An arginine juts from a helix of this target, a DUF3151 domain-containing protein from Actinomycetes, with a cluster of glutamines on one side and a glutamate and a second arginine on the other. The starting antibody Fv lays its light chain (VL) across this polar stretch, while its heavy chain (VH) reaches toward a loop with exposed aspartates.

Target: MTETHPNLLATAVRVELPSDPAFDAIREAGKDGFLEVAARYPESSLVWALLAEACLRDDRLEMSISAYAYARTGYHRGLDALRRNGWKGSGQIPWEHVPNRGFLRCLWALSVAAGRIGEVEEQQRCAQFLRDSSEEAYRALAQ

Starting design: VH: QVQLVQSGAEVKKPGASVKVSCKAFGYTRRASQIHWVRQAPGQGLEWVGWIVGNTGRTNYAQKFQGRVTMTRDTSISTAYMELSRLRSDDTAVYYCARQTNPGVSLYIWGQGTMVTVSS VL: DIQMTQSPSSVSASVGDRVTIACRASESIYSNLNWYQQRPGKAPQLLIYAADILKSGVPSRFSGSGSGTDFTLTINSLQPEDFATYYCQQYNKSQPTFGGGTKLEIK

Folding the sequences together gives this model.
């Protein structure tokens, strides 16, 4: 059963992640180096988002499955980081806070990849989770 | 620009089968779900089912279970819907439509294929 | 299956009028609702997705609102090209369903 997460009254329940540990390495490596960056910073949601998004530009089955795997990885790493930073399973994860974007991008990429393989319930769960976490992210990513 | 072009109108007798095609032109995504929606004369839209282009996974409305088969040929960017044991109340325009990445938004529609079932 | 009920089934209006069309789902679909416009003899076309997001190129006189079970399509300042049939469609589950449609006719 898919439920709407309660809209918490405390708008102060918002999570702001610290800077992504891979940020500088990503900028220096460029596109061809993201796998090596992921190996060095597997806790980074951002590097997994970049890998997933690159795969999503190609809708072959192999790339769709790779995107799913990369997005799932970064999604779970992002959940770990959110929990360490006060997230309790719901609340706002603001898009305007740039360090949150790795997680939010993984969540959207996972929604897209799930849809490509017909996993519609997971697609909708992820899309709804994104919208509940940040309307701004949803509108920016679900264009 | 993506365009969906469907096969031409069909006239069938009760008990026969019909196979409608839907070919994508322009930019095509193999991963998109291709949906089939029908509309009987003067009636509303009725979802028939979908097929995932990459995997061939299908999902059919209960009403059509056992009578509909959806297939695709990704090498020619074409999806098919076959409806068997036709009845007069299967007379309808059959549309194909592609979902976009944001979910089940049927963003691009074919022109429709009229299927007439009469004695 | 999630039942989608549209009201009214038809409406007569004049150019310049404001028209509101309602759509009700039999269970919560959150914001997983699309609106389509269908002109006579043409395929449906997407207007609004995710309850309230206009498809690119759709005039700003169209708007959507609602969440949960109750949704509204509003057309401000009707134009001659807006006389058509409008459908809502839920996509909350893997099997989408459509509302019965609302025919908008010129008065």
């Amino acid at each position: 059963m898919t439920e709407t997460h309660p809209n918490l009254l405390a708008t102060a329940v918002r999570v702001e992640l610290p800077s992504d540990p891979a940020f500088d390495a990503i900028r220096e490596a460029g596109k061809d180096g993201f796998l090596e960056v992921a190996a060095r910073y597997p806790e980074s949601s951002l590097v997994w988002a970049l890998l997933a998004e690159a795969c999503l530009r190609d809708d072959r089955l192999e790339m769709s499955i790779s995107a799913y795997a990369y997005a799932r990885t970064g999604y779970h790493r992002g959940l770990d980081a959110l929990r360490r930073n006060g997230w309790k399973g719901s609340g706002q994860i603001p898009w305007e806070h740039v360090p949150n974007r790795g997680f939010l991008r993984c969540l959207w990429a996972l929604s897209v990849a799930a849809g490509r393989i017909g996993e519609v319930e997971e697609q909708q769960r992820c899309a709804q989770f994104l919208r509940d976490s940040s309307e701004e992210a949803y509108r920016a990513l679900a264009q | 620009q993506v365009q969906l072009v469907q096969s031409g109108a069909e006239v069938k007798k009760p008990g026969a089968s019909v196979k409608v095609s839907c070919k994508a032109f322009g930019y095509t995504r193999r991963a998109s779900q291709i949906h089939w929606v029908r509309q009987a004369p003067g009636q509303g839209l009725e979802w028939v089912g979908w097929i995932v282009g990459n995997t061939g996974r299908t999902n059919y409305a209960q009403k059509f279970q056992g009578r509909v088969t959806m297939t695709r040929d990704t090498s020619i960017s074409t999806a098919y819907m076959e409806l068997s044991r036709l009845r007069s109340d299967d007379t309808a325009v059959y549309y194909c439509a592609r979902q976009t990445n944001p979910g089940v938004s049927l963003y691009i529609w074919g022109q429709g294929t009229m299927v007439t079932v009469s004695s | 299956d999630i039942q989608m009920t549209q009201s009214p089934s038809s409406v007569s209006a004049s150019v310049g009028d404001r028209v509101t069309i309602a759509c009700r789902a039999s269970e919560s679909i959150y914001s997983n609702l699309n609106w389509y416009q269908q002109r006579p003899g043409k395929a449906p076309q997407l207007l609004i997705y995710a309850a309230d997001i206009l498809k690119s190129g759709v005039p700003s006189r169209f708007s959507g609102s609602g969440s949960g079970t109750d949704f509204t399509l509003t057309i401000n300042s009707l134009q001659p090209e807006d006389f058509a049939t409008y459908y809502c469609q839920q996509y909350n589950k893997s099997q989408p369903t459509f509302g019965g449609g609302t025919k908008l006719e010129i008065k």

Residues are numbered sequentially along each chain. All structures and binding outcomes here are computed predictions, not measurements.

What happens with VH N54→L, in CDR-H2?

Result: Predicted affinity rises. The asparagine hydrogen-bonds to the backbone of target D59 and rests against L61. Leucine gives up that bond and lies against both L61 and R116, while VH W50 loses contact with target G118. A nonpolar side chain probably suits this spot between a leucine and an arginine's hydrocarbon stem. This variant becomes the working design.

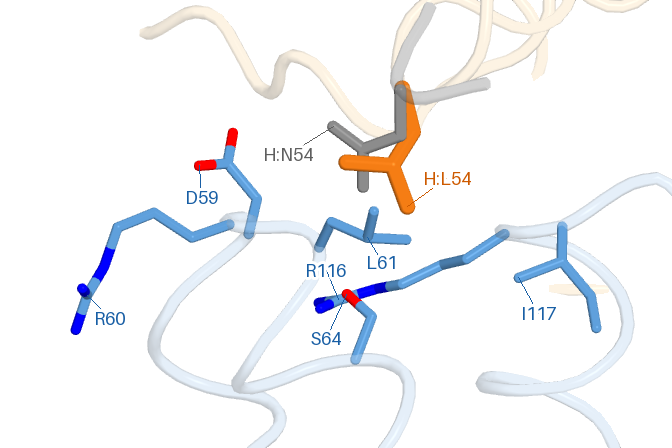
VH N54→L near target D59, L61 and R116, with the old side chain gray, the new one orange and target residues blue. Each close-up shows one of several predicted models, with close polar atoms joined by dashes; the description keeps to bonds found in a majority of the models.

How does VL Y49→R, a framework edit, fare?

Result: It ranks about the same. Tyrosine only grazes target A142, whereas arginine hydrogen-bonds to that residue's backbone. The new bond may simply replace one made with water, for little net gain. The tyrosine stays.

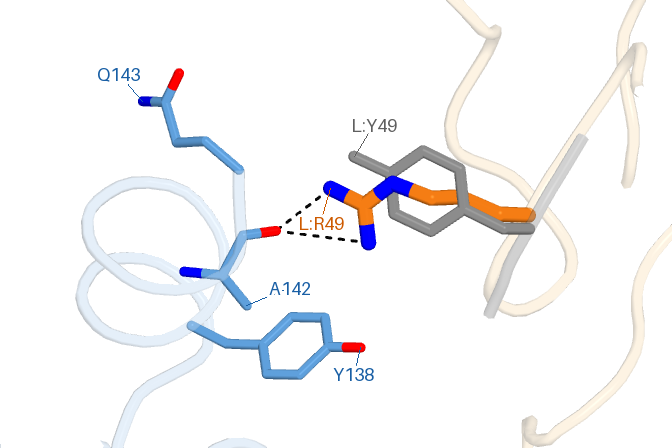
VL Y49→R beside target Y138, A142 and Q143.

What does shortening a CDR-H3 side chain with VH Q99→N do?

Result: Predicted affinity holds steady. Glutamine's faint touch on target Q123 disappears, and VH W50 regains contact with target G118. Neither amide engages the target much, which may explain the indifference. The edit is not kept.

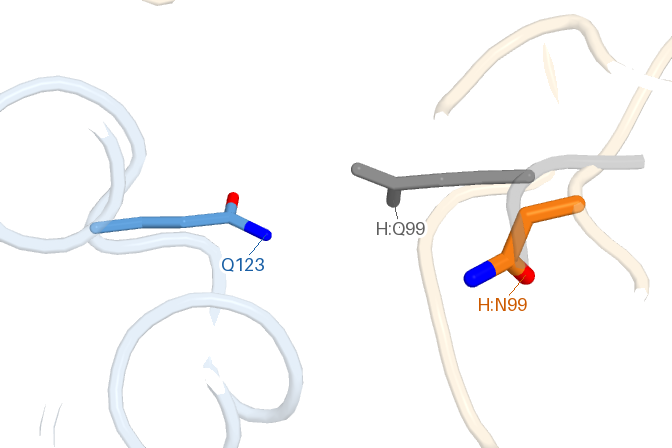
VH Q99→N near target Q123.

And VL N32→H, in CDR-L1?

Result: This variant is a better predicted binder. Asparagine hardly reaches target Q124, but histidine sits against it and hydrogen-bonds to Q128. Elsewhere, VL S31 gains a hydrogen bond to target R131, and VH R29 meets target D59. The larger polar side chain seems to close a gap over the glutamines. The edit joins the working design.

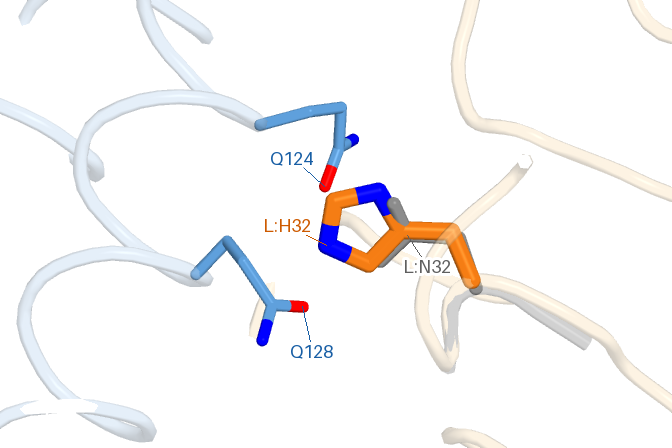
VL N32→H with target Q124 and Q128.

What comes of VL S31→T + H32→Q, in the same loop?

Result: The pair is expected to enhance affinity. Threonine keeps serine's hydrogen bonds to target Q128 and R131, and a backbone hydrogen bond with Q128 appears. Glutamine trades histidine's bond to Q128 for bonds to the side chain and backbone of target Q124, while still lying against it. Farther off, VH Q33 gains a bond to the backbone of target G115, VH R29 leaves target D59 and the like-charged R116, and VH P102 loses target W108.

Amides both donate and accept hydrogen bonds, making glutamine a plausible partner for another glutamine, but neither edit can be credited alone. Both are carried forward.

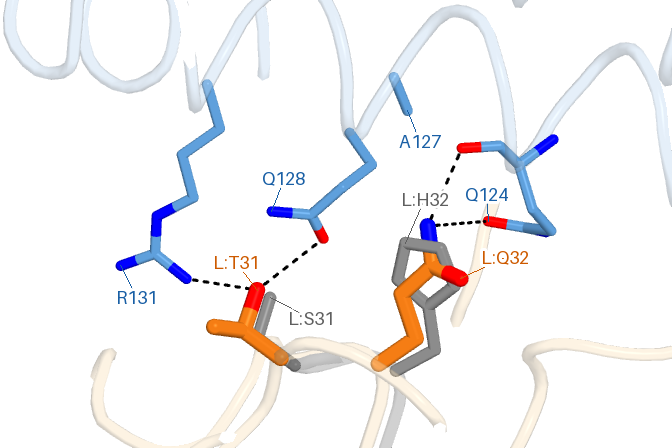
VL S31→T + H32→Q along target Q124, A127, Q128 and R131.

How does adding a side chain to CDR-H3 with VH G103→V play out?

Result: The ranking is essentially unchanged. Glycine just brushes target Q123, while valine nestles against W108, Y138 and A142. VH P102 also regains target W108, and VH R30 forms a salt bridge with target D59. These contacts look favorable and do not explain the flat outcome. Glycine remains.

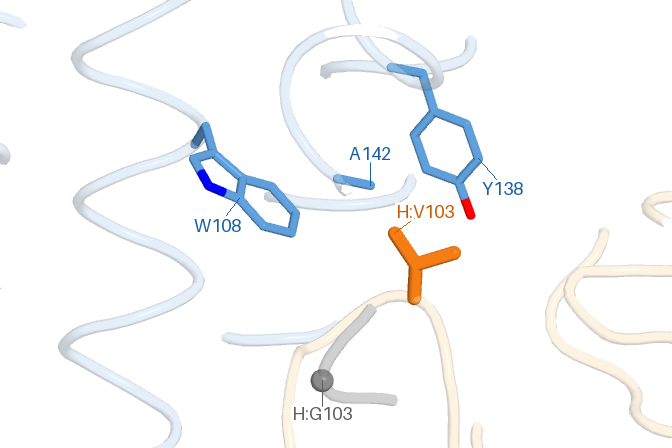
VH G103→V among target W108, Y138 and A142, with the old binder overlaid on the new pose.

What about VH T28→S, in CDR-H1?

Result: It is expected neither to help nor to hurt. Both residues only skim target D59, so the methyl group probably matters little. Other contacts shift, with VH R30 gaining a salt bridge to target D59 and VL S94 slipping off target V120. The working design keeps threonine.

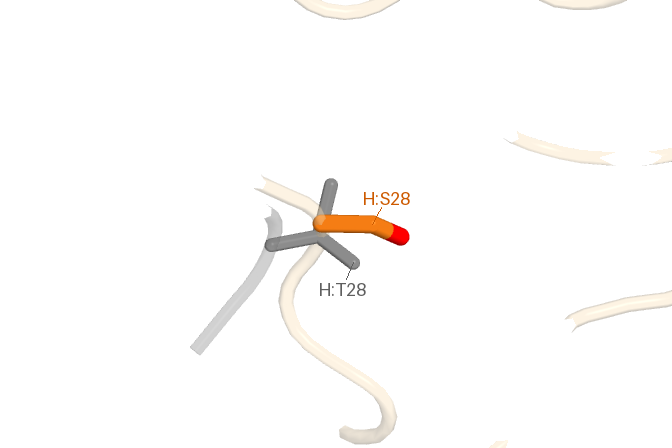
VH T28→S, with no target residue close enough to be drawn.

Where does the CDR-H3 pair VH P102→G + G103→V land?

Result: It ranks worse. Proline's contact with target A142 gives way to a backbone hydrogen bond from glycine to Q123, and the valine now only grazes W108, Q123 and Y138. VL T31 also loses its backbone bond with target Q128. Since the valine alone is neutral, suspicion falls on removing the proline, whose ring may hold the loop in shape. Both edits are dropped.

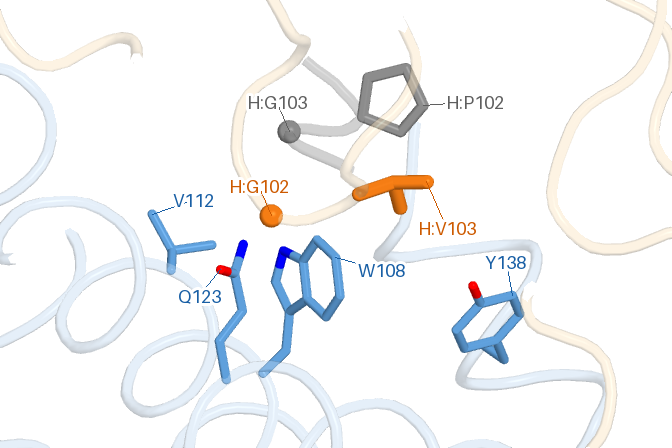
VH P102→G + G103→V near target W108, V112, Q123 and Y138, with the old binder overlaid on the new pose.

What follows from VH V52→T + V104→H, in CDR-H2 and CDR-H3?

Result: Predicted affinity stays about level. VH V52 leans on target I117, whereas the more polar threonine makes only glancing contact with R116, I117 and G118. VH V104 has no lasting partner, but histidine there hydrogen-bonds to target Q124. A loss and a gain may cancel, or both may be unimportant. Neither edit is adopted.

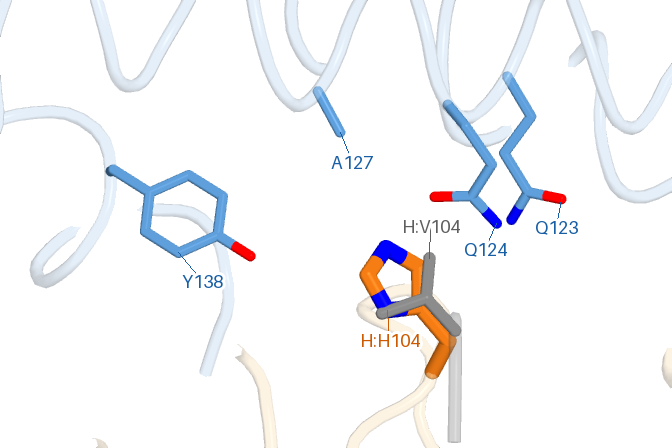
VH V104→H near target Q123, Q124, A127 and Y138.

How does the design respond to VL D52→Y, in CDR-L2?

Result: Predicted affinity falls sharply. Aspartate forms salt bridges with target R131 and R139, despite the nearby negative charge of E135. Tyrosine lies against R131 and hydrogen-bonds to it, but pairs with neither charge, and VL T31 loses its backbone bond with target Q128. A neutral ring is apparently no substitute for a carboxylate between these arginines. Aspartate is retained.

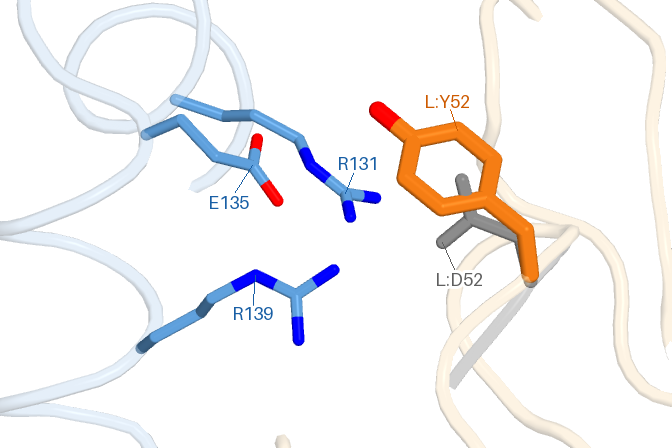
VL D52→Y facing target R131, E135 and R139.

What does VL Y49→M do in the framework?

Result: This variant is a poorer predicted binder. Methionine loses even tyrosine's light touch on target A142. In addition, VL Q32 drops a hydrogen bond to target Q124, and VH L54 loses contact with target R60. Given that arginine is tolerated, a long side chain with a polar tip may help seat the antibody, though the local contacts say little. The edit is set aside.

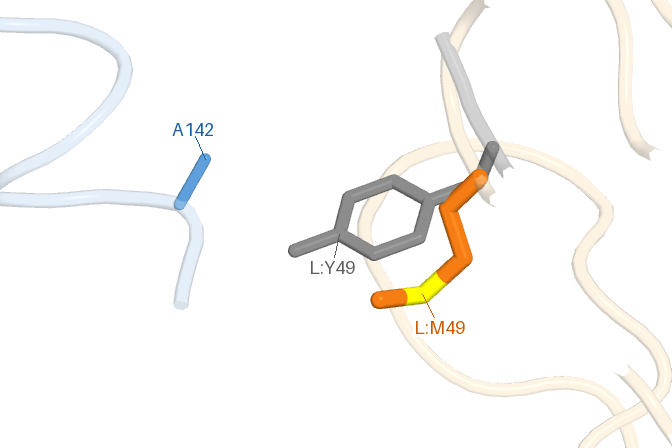
VL Y49→M near target A142.

How do VH P102→G + VL Y30→S, in CDR-H3 and CDR-L1, fare together?

Result: The combination is expected to reduce affinity. Glycine gives up proline's hold on target A142 for fleeting contacts with W108, S111, V112 and Q123. Serine still meets target Q128, as tyrosine does, but VL T31 loses its backbone bond there. A looser CDR-H3 would fit both variants lacking the proline, although the smaller VL side chain may share the blame. The working design is unchanged.

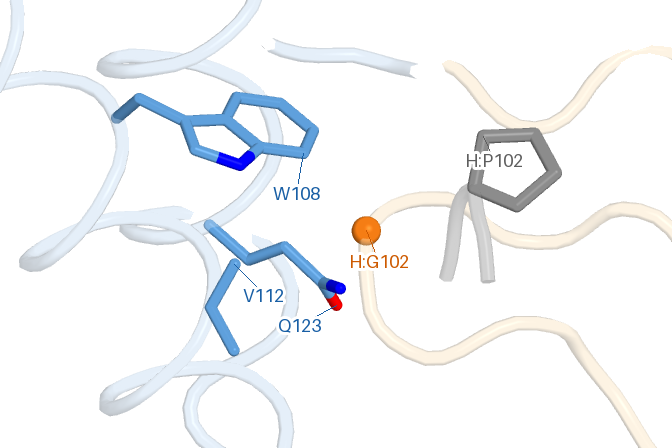
VH P102→G near target W108, V112 and Q123, with the old binder overlaid on the new pose.

What is the effect of VH A31→K, in CDR-H1?

Result: The two designs rank about equally. Lysine keeps alanine's contact with target R116 and also reaches D59, while VH P102 picks up target W108 and V112. Any attraction to the aspartate may be offset by the neighboring arginine. Alanine stays.

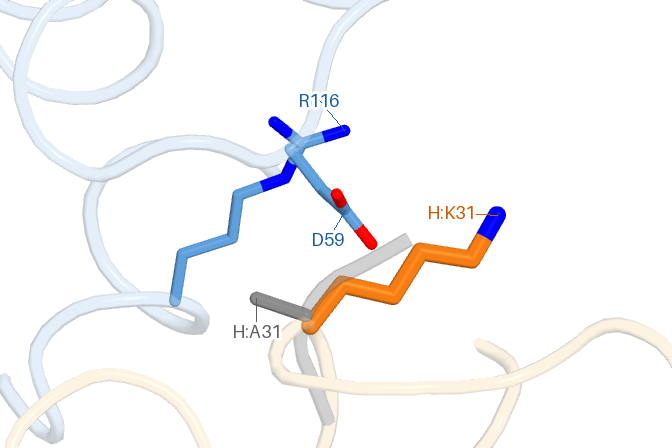
VH A31→K with target D59 and R116.

And VL Q32→K, in CDR-L1?

Result: It ranks far worse. Lysine abandons glutamine's hydrogen bonds to target Q124 and rests against Q128 instead. VL T31 loses its bonds to Q128, and VL S94 its backbone bond with target E121, though VH N101 gains contact with target W108. Lysine's side chain can donate hydrogen bonds but cannot accept them, and it seems to disrupt the surrounding polar network. Glutamine is kept.

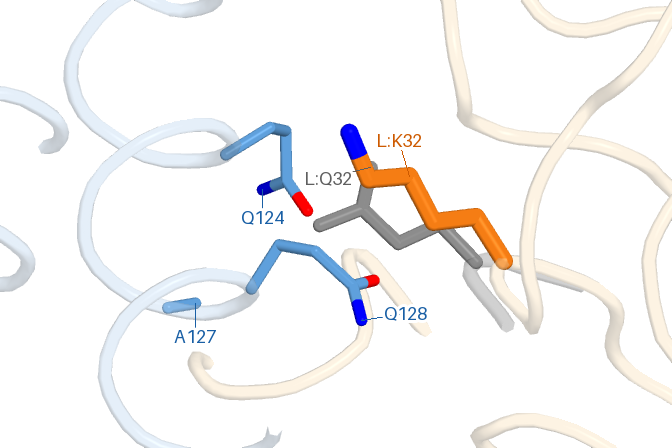
VL Q32→K beside target Q124, A127 and Q128.

The best design overall carries VH N54→L + VL S31→T + VL N32→Q. It ranks far better than the start, and its interface is predicted with confidence.

Final design: VH: QVQLVQSGAEVKKPGASVKVSCKAFGYTRRASQIHWVRQAPGQGLEWVGWIVGLTGRTNYAQKFQGRVTMTRDTSISTAYMELSRLRSDDTAVYYCARQTNPGVSLYIWGQGTMVTVSS VL: DIQMTQSPSSVSASVGDRVTIACRASESIYTQLNWYQQRPGKAPQLLIYAADILKSGVPSRFSGSGSGTDFTLTINSLQPEDFATYYCQQYNKSQPTFGGGTKLEIK

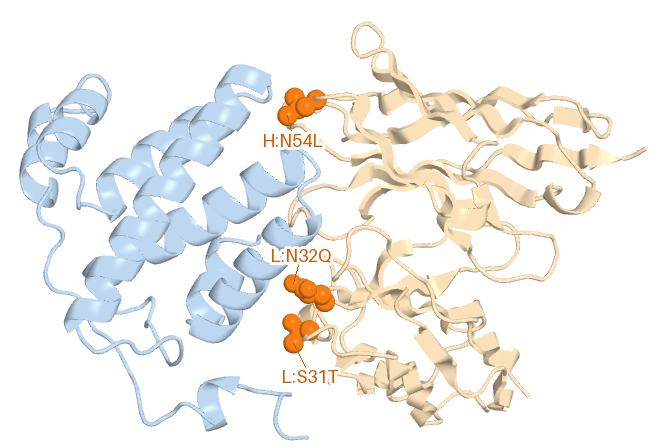
The final complex, with the target pale blue, the binder pale orange and side chains that differ from the start shown as orange spheres.

So what does this target want? Along its polar helical face, the predictions favor a negative charge at VL 52, between target R131 and R139, and neutral hydrogen-bonding side chains in CDR-L1. The best pairing tried is threonine at VL 31, facing target Q128 and R131, with glutamine at VL 32, facing Q124. On the VH side, they favor a nonpolar leucine at position 54, against target R60, L61 and R116, and probably the proline at position 102, beside target A142.

The predictions argue against tyrosine at VL 52, lysine at VL 32 and methionine at VL 49, and, less certainly, glycine at VH 102. Extra contacts from VH 31 or VH 103 bring no predicted gain, so matching the target's local chemistry appears to count for more than touching more of its surface.